Designing a minibinder against the Ruminococcus toxin RelE

The target is the toxin RelE from Ruminococcus: MSYRILITETAVNDMDNIYEYIAYHLKEPEIAADLMDRLEISISSLDEMPFKFREYEVEPWRSKSMHIMPVGNYVVLYTPNEDRQVVTVNRVFYGGMDIPNQM

The starting design is a 91-residue minibinder: MSRAELKAELRRLAAMIAAADDRRVRRALFLLYAIKQNELEELEDGDDDDDDDDDGEGVLSQPAVMFFLQVLKLYAKRDREEAEKARRRAQ

In silico complex, binder last:
């Protein structure tokens, strides 16, 4: 049984902002495109084994079953719901960010 | 709206998104695309009568977002071509 994947508008905005930063501020559009490819593949993989990545250890997100999936230098924060068979991708951050302040 | 009409509207929106130069216009068009994609999925997969998710504001389906990411990759190609032109002119 596979999970249905939903993505928040905030997570889409995160990815759009990351693309803009890498492509325009860093002037590396090919690196930005490669990251988008890897995000697509990694997010799509959550339909099969959404619990294989560890929970984010900082409260209150740990209590909400927030999971963290690394993709290059970025992390994808998502919440699987086994009862509903849904995975919701909540945010995408650069791995060096202070994630509690960004949420 | 019929399945055929939704598919035609999605093609029209995709063309507009690919042509958009303004990031805010592109995002507005993508959100409309995502709404129409959700409607098409409901027609093709039947209803979502056991859908008890918070599928209210702010949640988009995977196919809509995968299209969004493909559009960003097309923009990377265009941005690279513009950067190459700028280098040639600077020489």
């Amino acid at each position: 049984m596979s999970y249905r994947i939903l993505i928040t508008e905030t997570a889409v905005n995160d990815m759009d902002n990351i693309y803009e930063y890498i492509a325009y501020h860093l002037k590396e559009p090919e690196i930005a495109a490669d990251l988008m490819d890897r995000l697509e593949i990694s997010i799509s993989s959550l339909d099969e084994m959404p619990f294989k990545f560890r929970e984010y250890e900082v409260e209150p997100w740990r209590s909400k079953s927030m999971h963290i999936m690394p993709v290059g230098n970025y992390v994808v924060l998502y919440t699987p719901n086994e009862d509903r068979q849904v995975v919701t991708v909540n945010r995408v951050f650069y791995g060096g960010m202070d994630i509690p302040n960004q949420m | 709206m019929s399945r055929a009409e939704l598919k035609a509207e999605l093609r029209r929106l995709a063309a507009m998104i690919a042509a958009a130069d303004d990031r805010r216009v592109r995002r507005a068009l993508f959100l409309l695309y995502a709404i129409k994609q959700n409607e098409l999925e409901e027609l093709e997969d039947g209803d979502d009568d056991d859908d008890d998710d918070d599928d209210g504001e702010g949640v988009l389906s995977q196919p809509a977002v995968m299209f969004f990411l493909q559009v960003l990759k097309l923009y990377a190609k265009r941005d690279r071509e513009e950067a190459e032109k700028a280098r040639r002119r600077a020489q």

The site combines a target strand, around Ile5 and Ile7, with a helical face where hydrophobic Val12, Met15, Tyr19 and Met36 lie among acidic Asp16, Glu20, Asp37 and Glu40. The binder pairs a short strand with the target's, lays its third helix across the face and reaches in with arginines from its second helix. All structures and binding effects here are computed, not measured. Each variant is made from the running best, initially the starting design, and compared with it.

The first variant combines L31H, L69S, L72R and A76V. Binder Leu31 touches target Glu9, while Leu69, Leu72 and Ala76 of the third helix cover target Met15, Tyr19, Pro29, Met36 and Glu40. Predicted affinity is lower. No reliable pose emerges, but trading leucines for polar residues plausibly weakens the hydrophobic face.

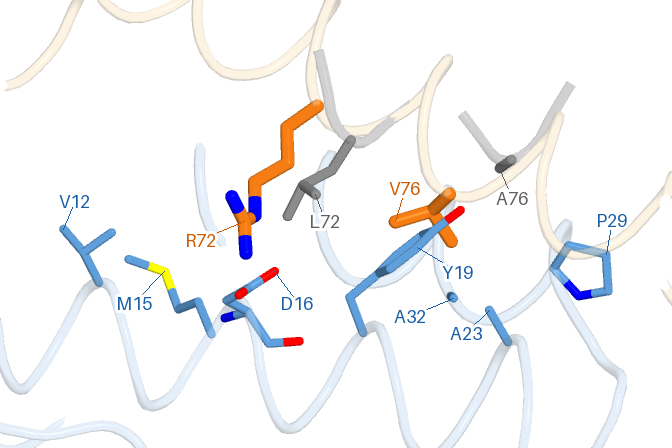
L72R and A76V laid onto the earlier pose near target Asp16, Tyr19 and Pro29, with old side chains gray, new ones orange and target residues blue. Each close-up shows one of several predicted models, with close polar atoms joined by dashes; some don't hold up in repeat predictions, and the text doesn't count them.

F68V shrinks a third-helix residue whose ring rests against target Val12 and Asp16. The mutation is predicted to diminish binding. The binder's placement becomes uncertain; valine may be too short to cover this patch, and its branching suits a helix poorly.

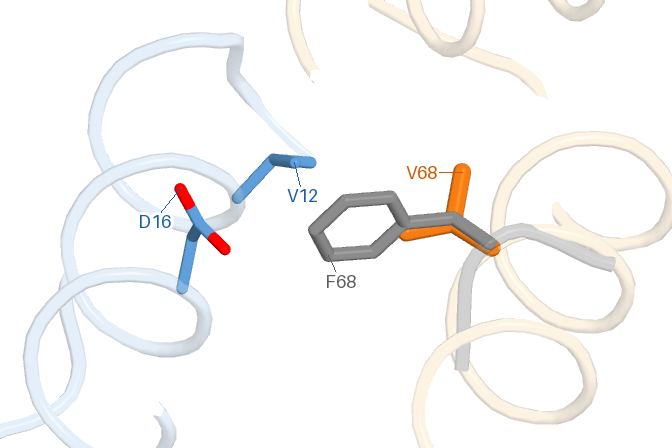
F68V beside target Val12 and Asp16.

Q62Y and R80H alter opposite ends of the third helix's contact face. Binder Gln62 hydrogen-bonds to target Ser44 and the Ile5 backbone, and binder Arg80 forms a salt bridge with target Glu30. The calculation disfavors the pair. Without a dependable pose, lost polar contacts are only a possible cause.

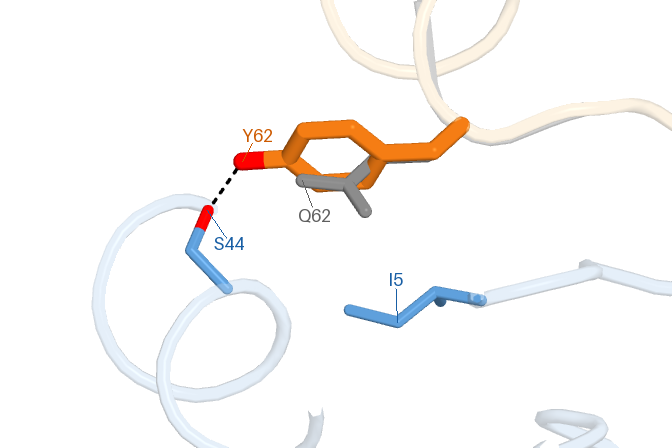
Q62Y with target Ile5 and Ser44.

Y75L replaces a third-helix tyrosine that only grazes target Tyr19. The predicted effect is positive, and this becomes the running best. The leucine brushes target Tyr19 and Tyr24, and binder Val59 gains contact with target Thr8. These small changes do not clearly explain the gain, though leucine's preference for helices may help.

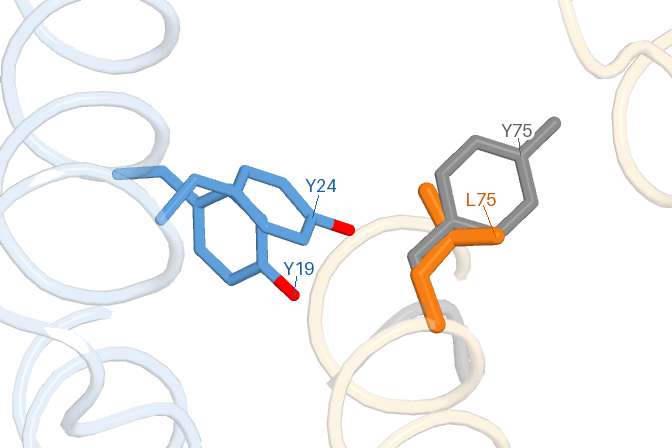
Y75L near target Tyr19 and Tyr24.

Next come R24A, Q62A, A76Y and R80Q. Binder Arg24 has no stable partner, whereas Gln62 meets target Ile5 and Ser44, Ala76 meets target Tyr19 and Pro29, and Arg80 pairs with target Glu30. Predicted affinity is much lower. The complex is poorly defined, perhaps because tyrosine crowds the alanine's space while polar contacts disappear elsewhere.

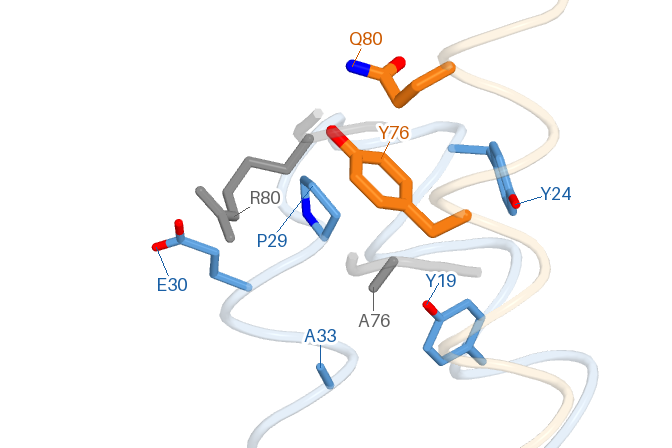
A76Y and R80Q near target Tyr19, Pro29 and Glu30.

L69M changes a central binder leucine lying against target Met15 and Glu40. It is disfavored by the calculation. Methionine keeps those neighbors and adds target Met36 and Leu39, while binder Leu60 loses target Val12. Touching more residues need not mean fitting better, and a flexible side chain may cost more to hold still.

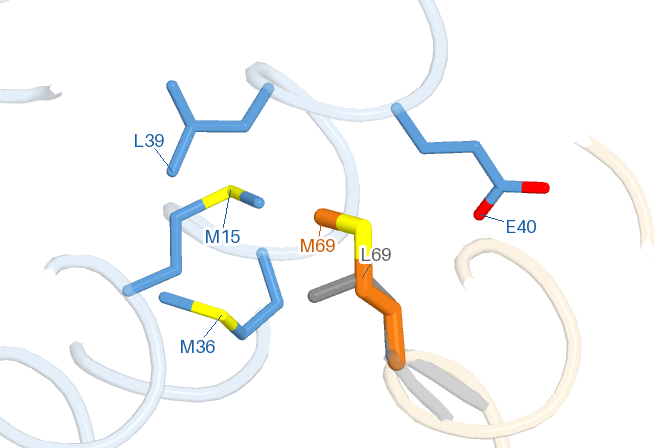
L69M among target Met15, Met36, Leu39 and Glu40.

R23D, L69Q, L75F and A76S arrive together. Binder Arg23 forms salt bridges with target Asp16 and Glu20, and the other positions face target Met15, Tyr19 and Pro29. The predicted effect is strongly negative. No trustworthy pose results. Aspartate probably repels the target's acids, and glutamine may disturb the hydrophobic packing with its polar group.

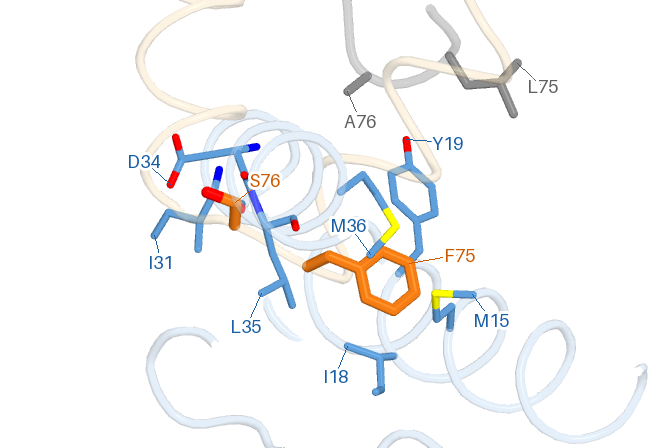
L75F and A76S laid onto the earlier pose, with target Met15, Tyr19 and Met36.

D54E lengthens an acidic binder loop residue that has no lasting contact with the target. Predicted affinity is essentially unchanged, so the running best stays. Glutamate keeps the charge and likewise finds no partner.

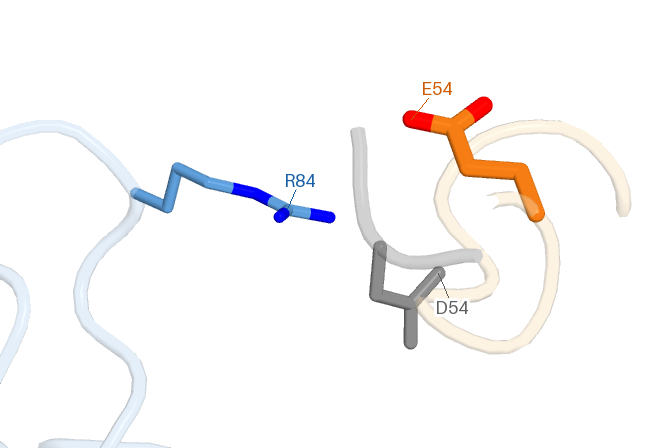
D54E and target Arg84, with the old binder laid onto the new pose.

The next variant carries G58R, F68Y, A76R and D79K. Binder Gly58 bonds to the backbone of target Glu9, and Phe68 covers target Val12 and Asp16. Further along the binder, Ala76 sits against target Tyr19 and Pro29, and Asp79 hydrogen-bonds to target Tyr24. The calculation strongly disfavors the combination and cannot place the binder with confidence. Arginine may be too large for the alanine's niche, but no single mutation can be blamed.

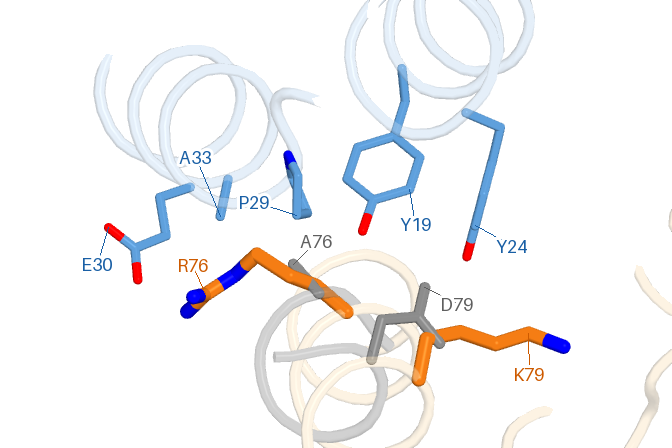
A76R and D79K near target Tyr19, Tyr24, Pro29 and Glu30.

F30Q, Q62E, F68D and L72N span the binder's second and third helices. Phe30 only skims target Val12, Gln62 meets target Ile5 and Ser44, and Phe68 and Leu72 together cover target Val12, Asp16, Tyr19 and Met36. These mutations are predicted to diminish binding sharply, and the pose is unresolved. Likely causes are the loss of hydrophobic surface and a new negative charge beside target Asp16.

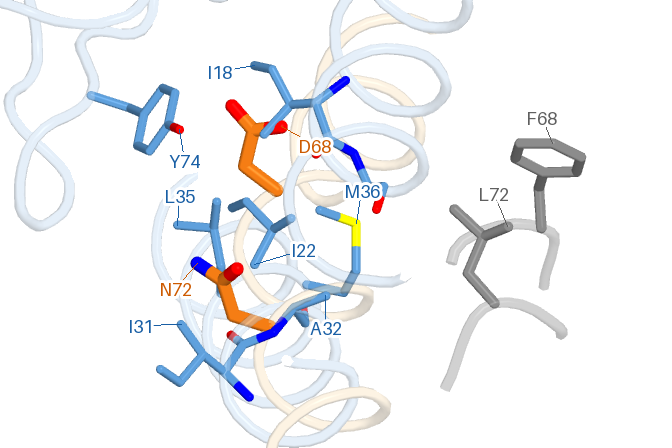
L72N and F68D laid onto the earlier pose, with target Tyr19, Leu35 and Met36.

D54E returns with G58Q and L60Y. Binder Gly58 and Leu60 make backbone hydrogen bonds to target Glu9 and Ile7, respectively, and the leucine touches target Glu9 and Val12. The set is predicted to boost binding and is carried forward. The backbone bonds persist, and binder Glu57 now lies against target Thr8 and hydrogen-bonds to Thr10. The loop may be better seated. Since D54E was neutral alone, the other mutations are the likelier contributors.

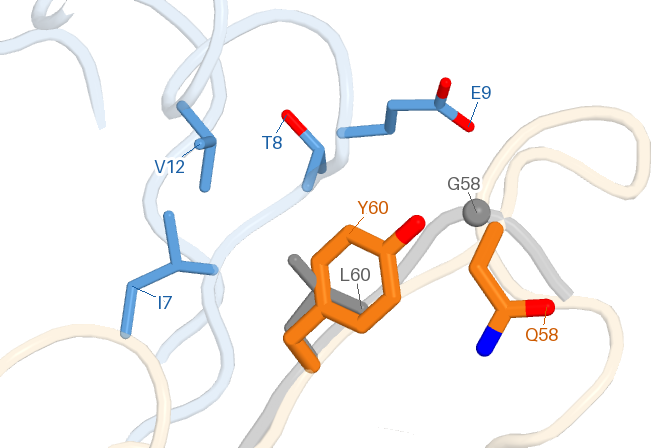
L60Y and G58Q alongside target Ile7, Thr8, Glu9 and Val12.

F30L, Q62W and L72Y follow. Binder Phe30 is at the fringe of target Val12, Gln62 bonds to target Ile5 and Ser44, and Leu72 rests on target Tyr19 and Met36. The predicted effect is negative. Tryptophan keeps the glutamine's bonds and spreads onto target Ile7, Glu40 and Ile43, while tyrosine adds a hydrogen bond to target Asp16. However, binder Leu30 has no steady partner, Arg23 loses its bond to target Asn17, and Leu69 leaves target Met15. The larger rings may win their contacts by displacing established ones.

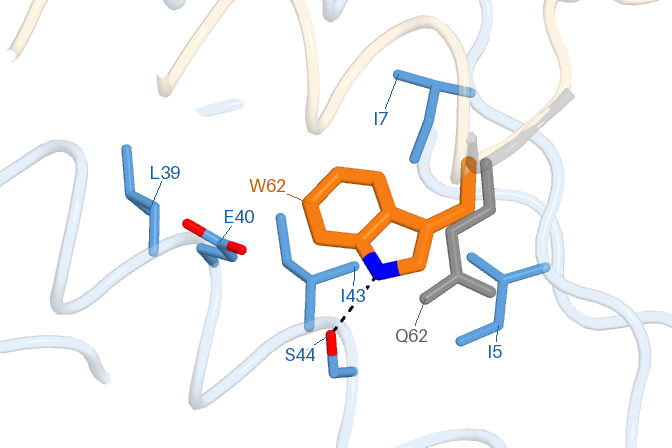
Q62W among target Ile5, Ile7, Glu40, Ile43 and Ser44.

Another variant joins R23H, E54T and A76Y. Binder Arg23 engages target Asp16, Asn17 and Glu20, Glu54 has no regular partner, and Ala76 adjoins target Tyr19 and Pro29. Predicted affinity is far lower, with no well-defined complex. Histidine is shorter than arginine and mostly uncharged, so it probably cannot sustain the salt bridges. Crowding by tyrosine at position 76 is again a suspect.

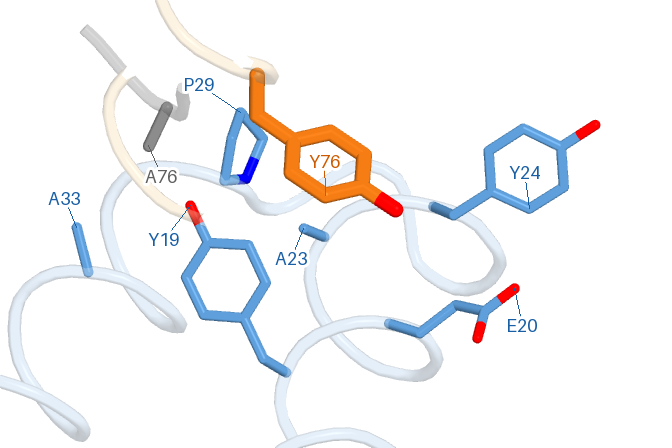
A76Y near target Tyr19, Ala23, Tyr24 and Pro29.

D45L and D79Q each replace a binder aspartate. Asp45, in the second helix, makes no persistent contact with the target, while Asp79 hydrogen-bonds to target Tyr24. The pair is favored by the calculation and joins the running best. Leu45 stays off the interface, but Gln79 bonds to the backbone of target Ala23 and rests against Tyr24 and Pro29. Its longer, neutral side chain may suit this edge better. Either mutation could also help by removing negative charge from a binder that faces an acidic site.

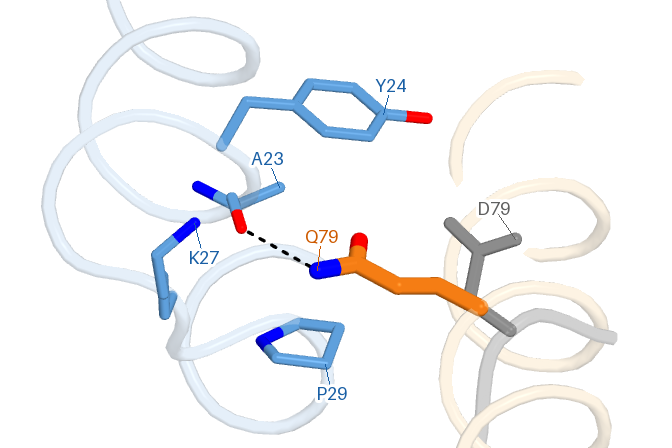
D79Q with target Ala23, Tyr24, Lys27 and Pro29.

R27K, Q58R, L72G and L75E are tested as a group. Binder Arg27 bonds to target Asn13 and Asp16, Gln58 to the backbone of target Glu9, and the leucines face target Tyr19, with Leu72 also reaching target Met36. The calculation heavily disfavors this variant and settles on no clear pose. Glycine removes a central side chain and tends to destabilize helices, which makes it a plausible cause, though the other mutations may contribute.

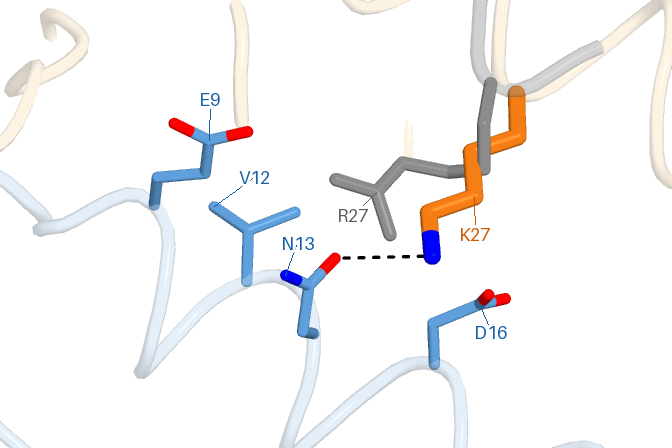
R27K near target Glu9, Val12, Asn13 and Asp16.

M16Q, R23K, V59E and A76L come next. Binder Met16 lies outside the interface, Arg23 holds target Asp16, Asn17 and Glu20, Val59 touches target Leu6 and Thr8, and Ala76 borders target Tyr19 and Pro29. Together they are predicted to diminish binding greatly. Lysine retains only target Glu20, while glutamate keeps the valine's neighbors. Leucine extends to target Ala32 and Ala33, but binder Gln79 loses target Ala23 and Pro29. A thinner polar network and a helix end wedged outward could both be responsible.

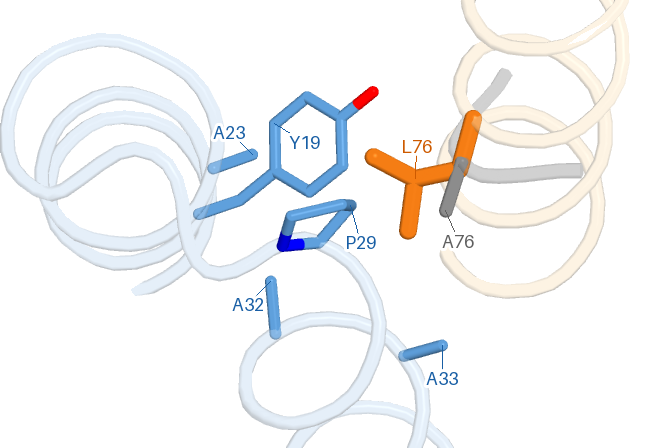
A76L among target Tyr19, Ala23, Pro29, Ala32 and Ala33.

L72R now appears alone, replacing the binder leucine that lies over target Tyr19 and Met36. The predicted effect is large and negative. Arginine keeps those contacts and forms a salt bridge with target Asp16, while binder Arg27 loses its own bridge to that residue and binder Phe30 gains target Val12. One salt bridge has thus been traded for another, probably at the cost of placing a charged side chain on a hydrophobic patch.

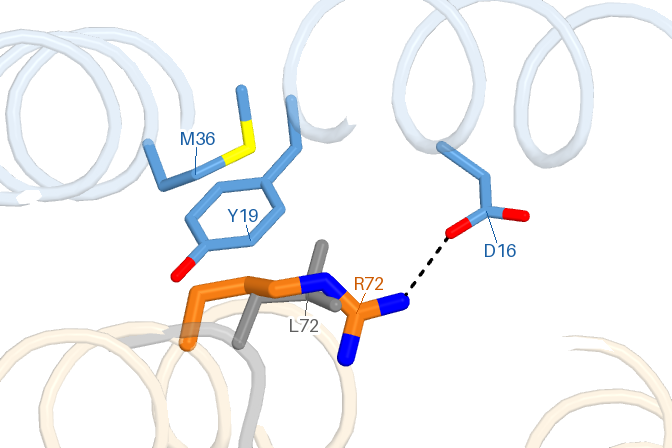
L72R beside target Asp16, Tyr19 and Met36.

A18R, V59Q, M66F and F68Y are spread along the binder. Ala18 has no stable target contact, Val59 touches target Leu6 and Thr8, Met66 lies on target Glu40, and Phe68 covers target Val12 and Asp16. Predicted affinity is higher, making this the running best. Arg18 finds no partner, and Gln59 keeps the valine's contacts. Phe66 adds target Ile43, and Tyr68 hydrogen-bonds to target Asp16, leaving target Val12 to binder Phe30. Elsewhere, binder Arg27 loses its bridge to target Asp16, Tyr60 its contact with target Val12, and Gln70 its bond to target Glu40. The new packing and hydrogen bond may outweigh these losses, although no mutation is isolated. F68Y also belonged to a strongly disfavored set, which shows how little a group's outcome says about one member.

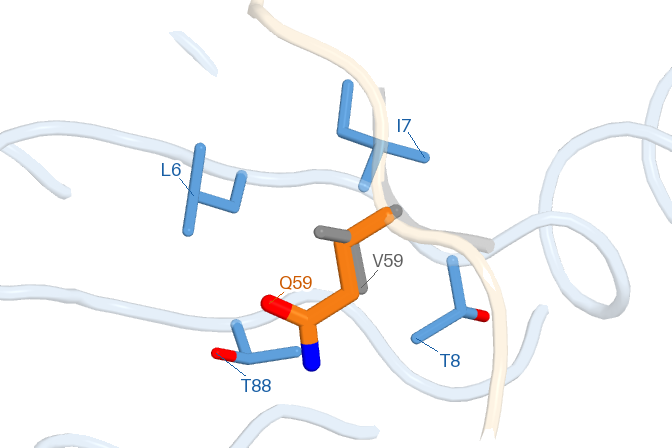
V59Q next to target Leu6, Ile7, Thr8 and Thr88.

The best design overall carries A18R, D45L, D54E, G58Q, V59Q, L60Y, M66F, F68Y, Y75L and D79Q. Its predicted affinity is far higher than that of the start, and its interface is modelled with confidence.

Its sequence is: MSRAELKAELRRLAAMIRAADDRRVRRALFLLYAIKQNELEELELGDDDDDDDEDGEQQYSQPAVFFYLQVLKLLAKRQREEAEKARRRAQ

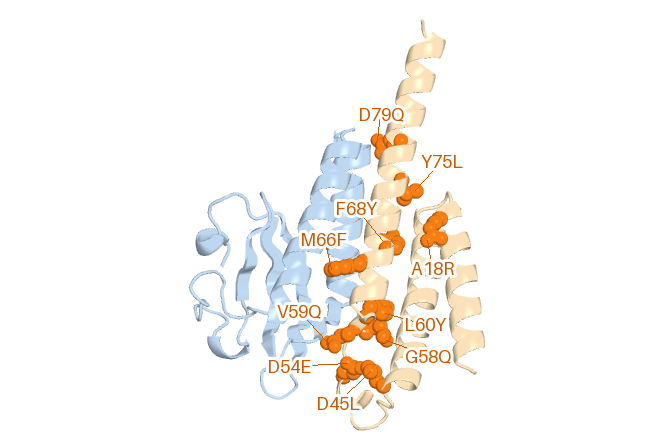
The whole final complex, with the target pale blue, the binder pale orange and the side chains that differ from the start as orange spheres.

Against this target, the predictions favor a helix with a closely fitted hydrophobic center. Binder Val65, Leu69 and Leu72 cover target Ile7, Val12, Met15, Tyr19 and Met36, and a small Ala76 fits beside target Pro29. Every variant that replaces Leu69, Leu72 or Ala76 is disfavored, although the alanine is never changed alone. Position 68 appears to want an aromatic ring, with tyrosine able to bond to target Asp16, and the best design has phenylalanine at 66 and leucine at 75 on the flanks.

Around that center, the favored designs meet the target's acids with positive charge: binder Arg23 at target Asp16 and Glu20, Lys73 at target Asp37 and Glu40, and Arg80 at target Glu30. Neutral glutamines at binder positions 62 and 79 supply hydrogen bonds at either end of the helix, and the backbone at 58, 60 and 62 pairs with target Glu9, Ile7 and Ile5. The predictions argue against acids facing target Asp16 and Glu20, polar or charged replacements for the central leucines, and extra bulk at 62 or 76. They favor preserving the existing fit over simply adding contacts.